# Substitutions in a minibinder against a Stappia alkylhydroperoxidase

The target was an alkylhydroperoxidase from Stappia sp.

Target sequence: MTPRIDYYKAAPKVRDAMMAVELASRETSVPLTVRELVKVRVSQINGCGYCLHMHTQEARAAGVSQEQLDVVAAWRESPAFDDRERAALGWAEALTRVADGEPEDTDYAPLAAAFDEREQAELTLVITTINAWNRFAVGFRMVHPARS

Starting binder, 74 residues: DEREEIRRRALRVLREALEEWKEEYGDDEFEEEDYGYPYYFQMLFREFARFMEENDEDFTAEEISEIIEEVLDQ

The two are predicted to dock like this:
């Protein structure tokens, strides 16, 4: 598998703009475990192996259990997730699939119950940012390392 | 001086992290080809972000990128 371009070198300003948004997305009271679960799930939906490789490691480092990672694709059918995690995952899925249909009240109501308005906006930045990262990685066929 | 001290500490933390990651993956083709540059760049960026949070420091994305480039281009 060969990358199409390395945009980090070809256009450092594009890289830096994305890094600035990523840095801003860390300024939140939304727990790191929730943010990493969202990044994993969004990367699954978008088929981004590069981001999945990175974020499953980041998720475990943040304290997400292996059990949660194993079943996050089916989180609705699993008791392994609390109300905040479920709300975040539902919102992330709705926004990731926005081209297929706008978010419904059944997606938003749990978010509003679990997160205040500032956190809703901050979590939405996390969701939109990982979606953008996924587009770069999938579009340019970025490669993750494999174990030696 | 204080900011320069923090910068030196950050460089040490990042260089140690990079060495550990390269040892774990140890793939000369990945490193020699441009495949690895963006991946390690992102990992170092996240490591730097954690460093700033733990040390209550504030660097711009551009400043962080310059430091990471120094680590990766060494």
């Amino acid at each position: 598998m060969t990358p199409r371009i390395d945009y980090y070198k070809a256009a450092p300003k594009v890289r830096d703009a994305m890094m600035a948004v990523e840095l801003a997305s860390r300024e939140t009271s939304v727990p790191l475990t929730v943010r990493e679960l969202v990044k994993v799930r969004v990367s699954q939906i978008n088929g981004c192996g590069y981001c999945l490789h990175m974020h499953t490691q980041e998720a475990r480092a943040a304290g997400v259990s292996q059990e949660q990672l194993d079943v996050v694709a089916a989180w609705r059918e699993s008791p392994a997730f609390d109300d905040r995690e479920r709300a975040a995952l539902g919102w992330a899925e709705a926004l990731t699939r926005v081209a297929d249909g706008e978010p419904e009240d059944t997606d938003y109501a749990p978010l509003a119950a679990a997160f205040d308005e500032r956190e809703q906006a901050e979590l939405t930045l996390v969701i939109t940012t990982i979606n953008a990262w996924n587009r770069f990685a999938v579009g340019f066929r970025m490669v993750h390392p494999a174990r030696s | 001086d204080e900011r320069e001290e923090i910068r030196r500490r950050a460089l040490r933390v990042l260089r140690e992290a990079l060495e550990e990651w390269k040892e774990e993956y140890g793939d000369d083709e990945f490193e020699e080809e441009d495949y690895g540059y963006p991946y390690y760049f992102q990992m170092l960026f996240r490591e730097f972000a954690r460093f700033m949070e733990e040390n209550d420091e504030d660097f711009t994305a551009e400043e962080i990128s310059e430091i990471i480039e120094e680590v990766l281009d060494q």

All structures were predicted, and every effect was inferred by comparing modelled interfaces, not by measurement.

## Trial 1

Once G36T/Q42M/R46F was introduced, the predicted interaction with the target strengthened. In the binder's second helix, R46 had paired with target E22 but lay near the like-charged K39. F46 instead rested against target E22, M54, H55 and E58, while M42 kept the glutamine's contacts with M54 and W133 but lost Y8. T36 reached target V143 and P145, where glycine had made no steady contact. Nonpolar burial probably outweighed the lost polar bonds, and this variant became the incumbent, the best design so far.

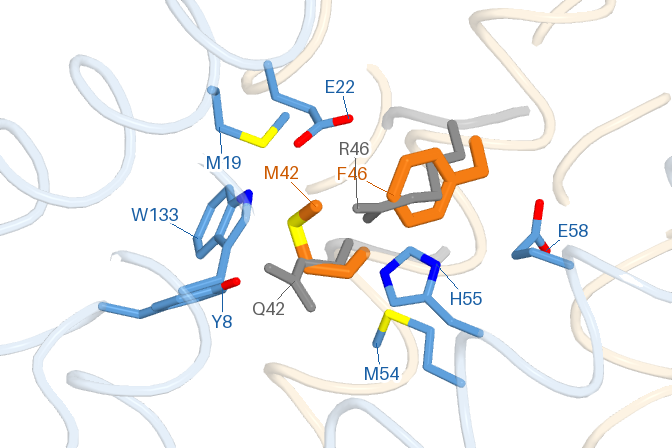
R46F and Q42M near target E22, M54, H55 and W133, with old side chains gray, new ones orange and target residues blue. Each close-up shows one of several predicted models, with close polar atoms joined by dashes; only those that persist from model to model count as bonds in the text.

## Trial 2

Predicted binding with Y25F/F41Q/E53Y worsened. Without its hydroxyl, binder position 25 could not hydrogen-bond to target Q57. Q41 retained only Y8 of the aromatic ring's target partners Y8, R15 and M19, and Y53 gave up a salt bridge to target R26. Any of these losses could have contributed, and the incumbent stood.

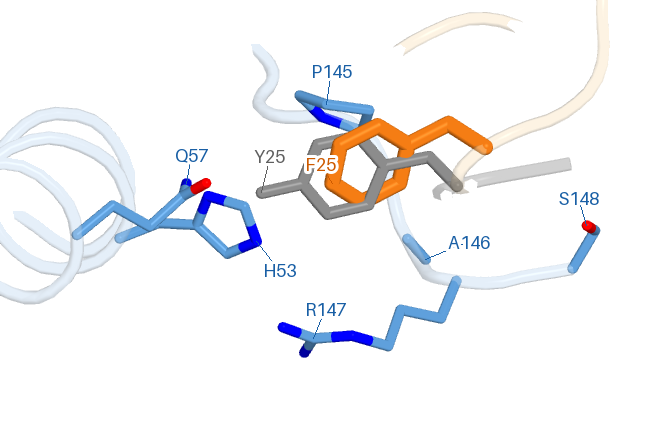
Y25F beside target H53, Q57 and P145 to S148.

## Trial 3

E33R/P38F/E69L was predicted to destabilize the complex greatly and was discarded. Binder position 33 had no steady contact in either form, and L69 forfeited a salt bridge to target R15. F38 kept the proline's contacts with target Y8 and M142 and added others, so contacts alone hardly explained the size of the decline.

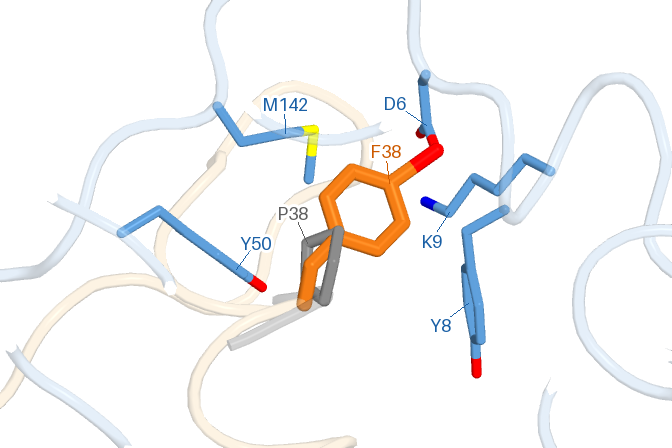
P38F among target D6, Y8, Y50 and M142.

## Trial 4

The E24R/R50M/F59Y variant looked neither better nor worse than the incumbent in the prediction, and was not adopted. Binder R24 exchanged a salt bridge to target R147 for a hydrogen bond to Q57, despite the neighbouring positive charge. M50 traded the bridge to target E58 for contact with L32, and position 59 still only grazed target L23. Both bridges thus seemed replaceable.

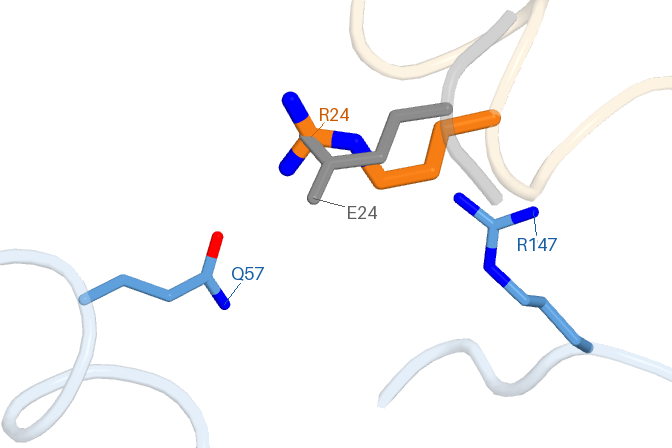
E24R with target Q57 and R147.

## Trial 5

P38K/F46L/R50F was compared with the incumbent, and its computed binding was judged worse. Binder K38 gained a salt bridge to target D6, and F50 left target E58 for L32. The smaller L46 touched only target E58, abandoning E22, M54 and H55. Lost aromatic coverage or the missing proline plausibly outweighed the new ion pair, and the incumbent remained.

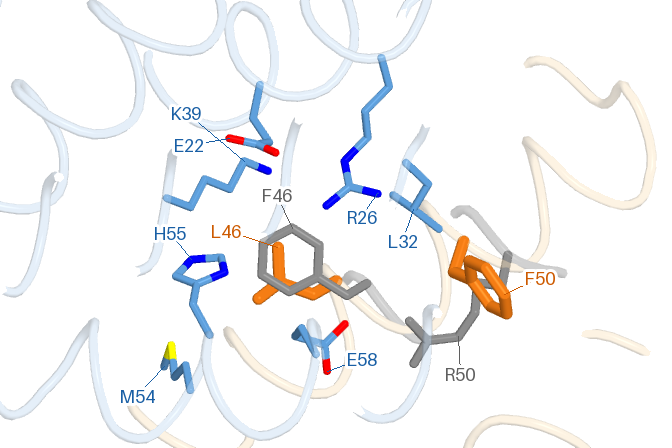
F46L and R50F near target E22, L32, M54, H55 and E58.

## Trial 6

With R50I/E53V/I64V in place, the modelled interaction weakened. The binder lost its salt bridges to target E58 and R26 together, and the branched replacements offered almost no contact in return. In the third helix, the shorter V64 still met target M19 but no longer reached L23. The variant was set aside.

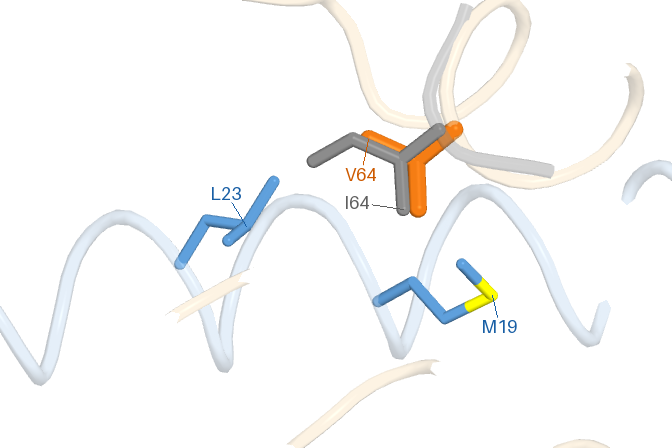
I64V facing target M19 and L23.

## Trial 7

Binding with Y40L/A49G/A61S was also predicted to worsen. Binder L40 lost the tyrosine's contact with target P145, G49 scarcely reached target R26, and S61 kept target A20 but not M19. Each substitution thinned the contact surface, and glycine may also have loosened the helix. None was retained.

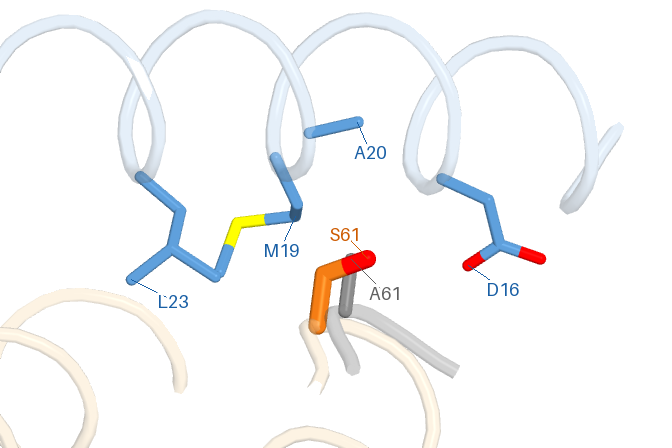
A61S opposite target D16, M19, A20 and L23.

## Trial 8

The predicted outcome of F41L/F45K/E53I was a severe destabilization of the complex. No reliable binding arrangement emerged, so new contacts could not be assigned. In the incumbent, which was kept, F41 and F45 together covered target Y8, R15, M19, E22 and L23. Shrinking one ring and replacing the other with a charge probably disrupted this largely nonpolar contact, while the bridge to target R26 was also removed.

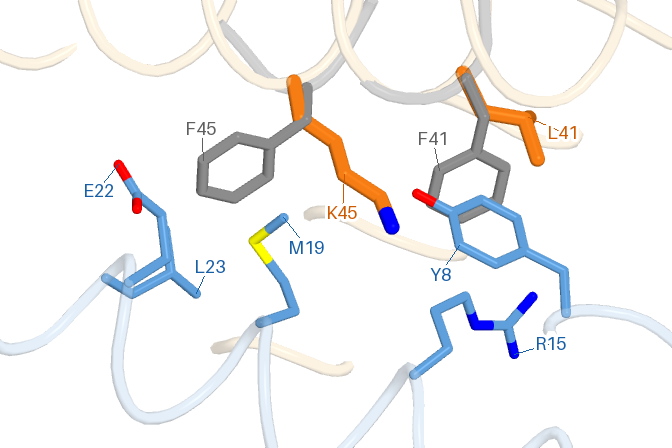
F45K and F41L with target Y8, R15, M19, E22 and L23.

## Trial 9

Y25F/Y39T/R50N looked like a far worse binder than the incumbent in the model and was dropped. Binder Y39 had lain against target Y50, M54, H144 and P145 while hydrogen-bonding to H53 and Q57. The short T39 lost both of those bonds, along with M54 and H144, and F25 also lost target H53 and Q57. New hydrogen bonds from T39 to the target V143 backbone and from N50 to target R26 and E58 evidently did not compensate.

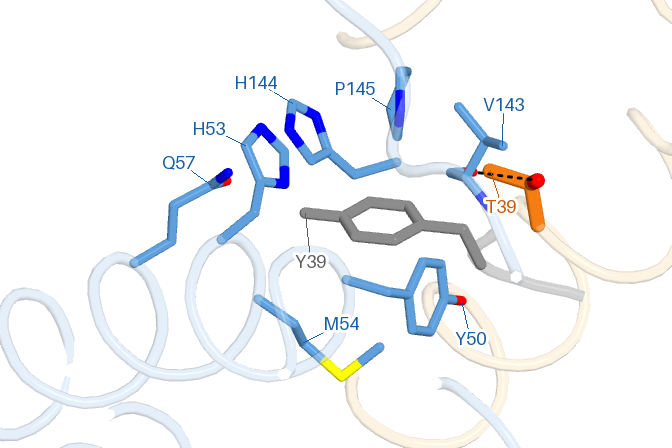
Y39T among target Y50, H53, M54, Q57, V143 and P145.

## Trial 10

Set against the incumbent, Y25F/P38Q/Y39K was judged far worse in predicted binding and was not kept. Binder Q38 preserved the proline's contacts, but K39 lay along target V143, H144 and P145, losing Y50, H53, M54 and Q57. F25 again lacked the bond to target Q57. A long, flexible side chain apparently could not stand in for the rigid ring and hydroxyl of Y39.

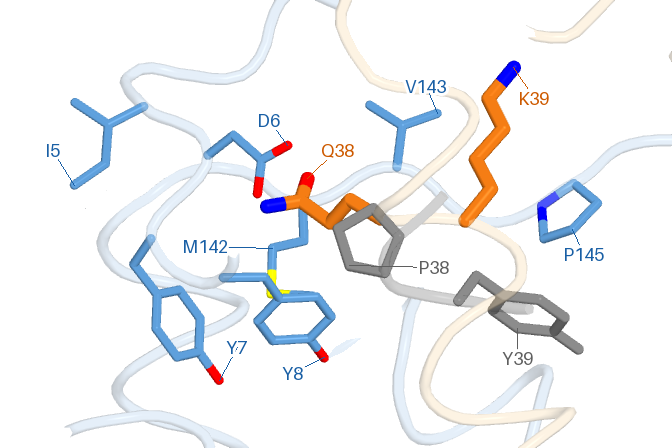
Y39K and P38Q near target D6, Y8, M142, V143 and P145.

## Trial 11

Once Y35W/Y39M/F41Y was introduced, the computed interaction weakened sharply, leaving the incumbent in place. Binder M39, like the lysine, followed target V143 to P145 and made no bond to H53 or Q57, suggesting that hydrophobicity alone was insufficient. W35 exchanged target T2 and V143 for I5, and Y41 lost target M19, so the decline may have had several sources.

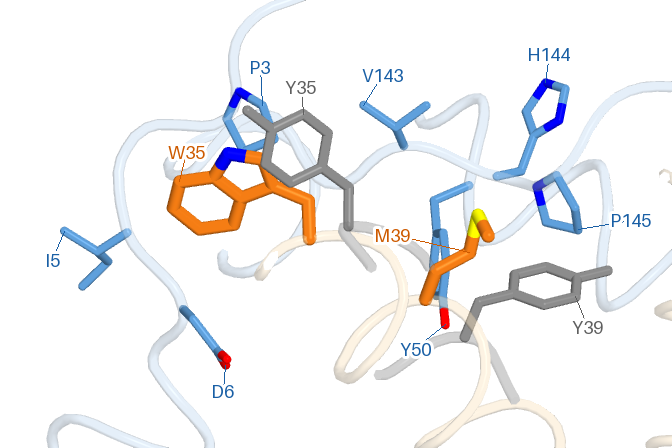
Y39M and Y35W near target P3, I5, Y50, V143 and P145.

## Trial 12

Predicted binding with Y35M/R50Y/A61L held roughly level, and the incumbent stayed. Binder M35 preserved contact with target P3 and V143, whereas Y50 lost the bridge to target E58. The larger L61 added target L23 to M19 and A20, but binder I64 lost L23 in turn. The contacts seemed redistributed more than extended.

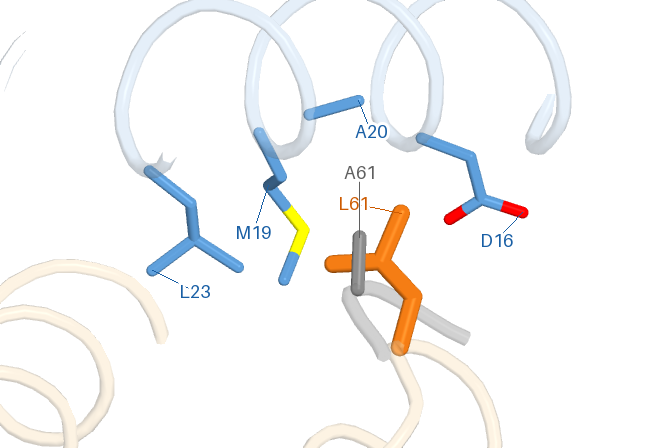
A61L opposite target D16, M19, A20 and L23.

## Trial 13

E24P/M43L/D58K was predicted to stabilize the complex and became the new incumbent. Binder K58, in a loop, formed a salt bridge with target E27, where aspartate had made no steady contact. P24 replaced its bridge to target R147 with a backbone hydrogen bond, and binder D28 and F30 gained backbone bonds to target S148 and A146. L43 only brushed target M54, Q57 and E58, and binder Y25 lost target H53 and Q57. The new ion pair and the hold on the target's tail were plausible causes, though neither was isolated.

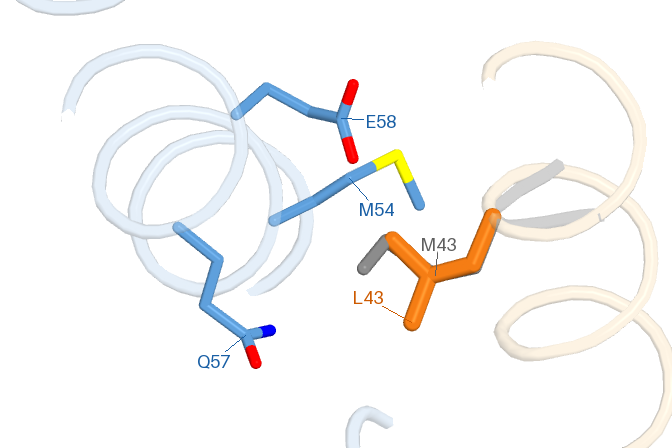
M43L beside target M54, Q57 and E58.

## Trial 14

The P24E/Y35S/I64V variant was modelled as a worse binder than the new incumbent and was set aside. Binder E24 regained its bridge to target R147, but the backbone bonds to target A146 and S148 disappeared. The small S35 lost target V143, and V64 again fell short of target L23. Shortened side chains and a looser hold on the tail could both have mattered.

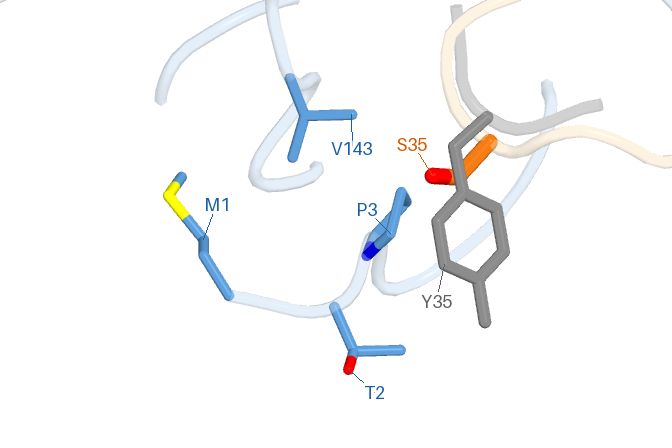
Y35S near target M1, T2, P3 and V143.

## Trial 15

D1S/D34P/P38N was weighed against the incumbent, and its predicted binding was judged far worse. Binder positions 1 and 34 had no steady contacts before or after. N38 hydrogen-bonded to target D6 but lost M142, and the backbone bonds to the target's tail vanished. Moving a proline within the start of the second helix may have altered its geometry. The variant was discarded.

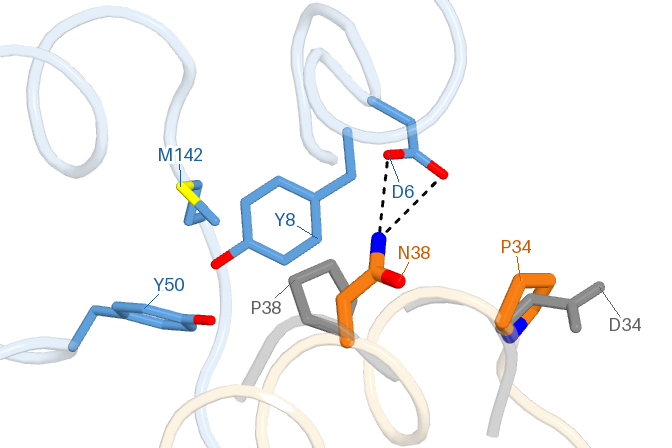
P38N and D34P with target D6, Y8, Y50 and M142.

## Trial 16

With P38N/Y40W/F45M, the modelled interaction weakened greatly, and the incumbent stood. Binder N38 again exchanged target M142 for a bond to D6, and W40 added nothing beyond the existing contact with target P145. M45 kept target M19 but lost E22 and L23. The repeated decline cast suspicion on N38, although the lost ring at 45 was also a credible cause.

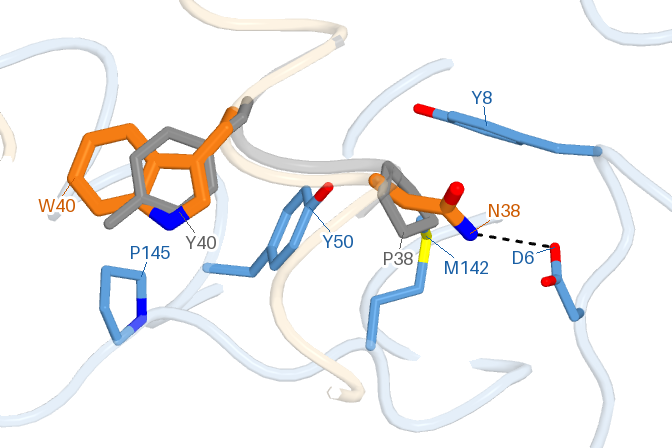
P38N and Y40W near target D6, Y8, M142 and P145.

## Trial 17

Computed binding with M42L/R50N/E53Q worsened, so none of these substitutions was kept. Binder L42 met target M54 and W133 just as methionine had. N50 and Q53 replaced the salt bridges to target E58 and R26 with neutral hydrogen bonds to R26. Since R50 had been replaced without net cost in trials 4 and 12, the lost charge at 53 was the likelier contributor.

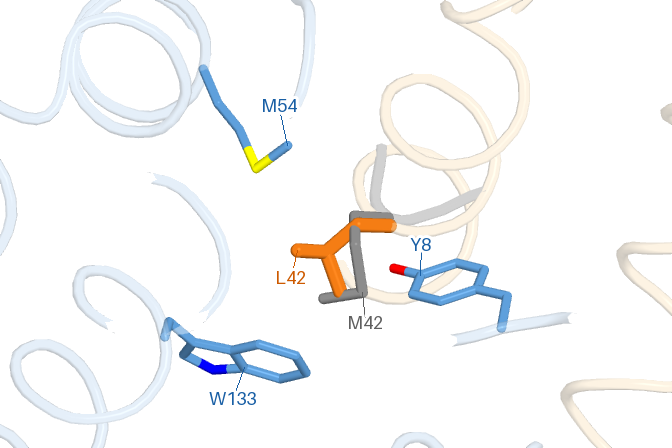
M42L with target Y8, M54 and W133.

## Trial 18

The predicted outcome of Y39H/F41H/A49K was a severe destabilization, and the model could not place the binder with confidence. Smaller, more polar histidines probably could not reproduce binder Y39's reach to target H53 and Q57 or F41's cover of target M19. K49 also put a positive charge where alanine had touched target R26. The incumbent was retained.

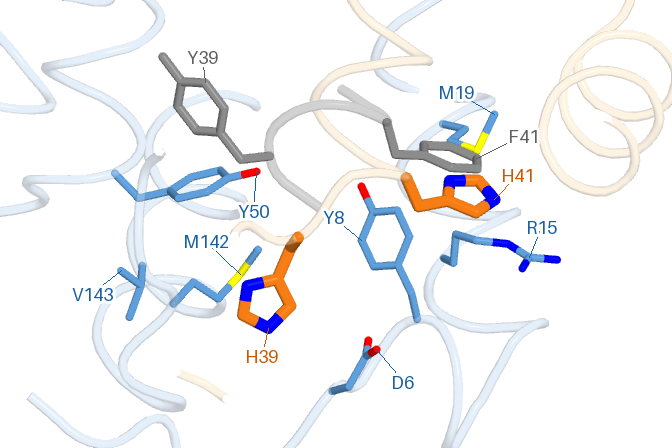
Y39H and F41H with target Y8, R15, M19, Y50 and M142.

## The final design

The best design was that of trial 13, carrying E24P/G36T/Q42M/M43L/R46F/D58K. Its interface was modelled with confidence, and its predicted binding was far better than that of the starting binder.

Final sequence: DEREEIRRRALRVLREALEEWKEPYGDDEFEEEDYTYPYYFMLLFFEFARFMEENDEKFTAEEISEIIEEVLDQ

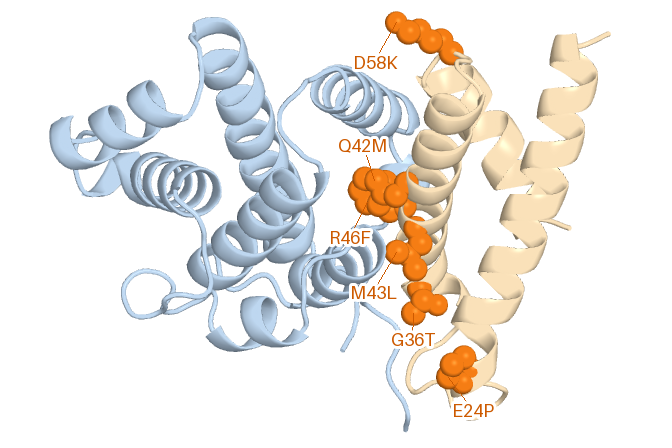
The whole final complex, with the target pale blue, the binder pale orange and the side chains that differ from the start as orange spheres.

## What the target asked of a binder

Because substitutions came in groups, each preference was an inference. The predictions favored an aromatic face on the binder's second helix: Y39 bonding to target H53 and Q57, F41 and F45 covering target Y8, M19 and L23, and F46 over target M54 and H55. Every variant that replaced Y39 fared far worse, and every one that replaced P38, F41 or F45 declined.

Around this core, the predictions favored nonpolar side chains at binder 42 against target W133 and at 61 and 64 against target M19 and L23, with tyrosine or methionine at 35 reaching target V143. At the rim, they favored binder E53 opposite target R26, K58 opposite target E27, and P24 with backbone bonds from the following loop to the target's tail. Position 50 appeared tolerant. They weighed against shortening nonpolar side chains, removing the charge at 53, and giving up the core rings or P38 for new polar contacts.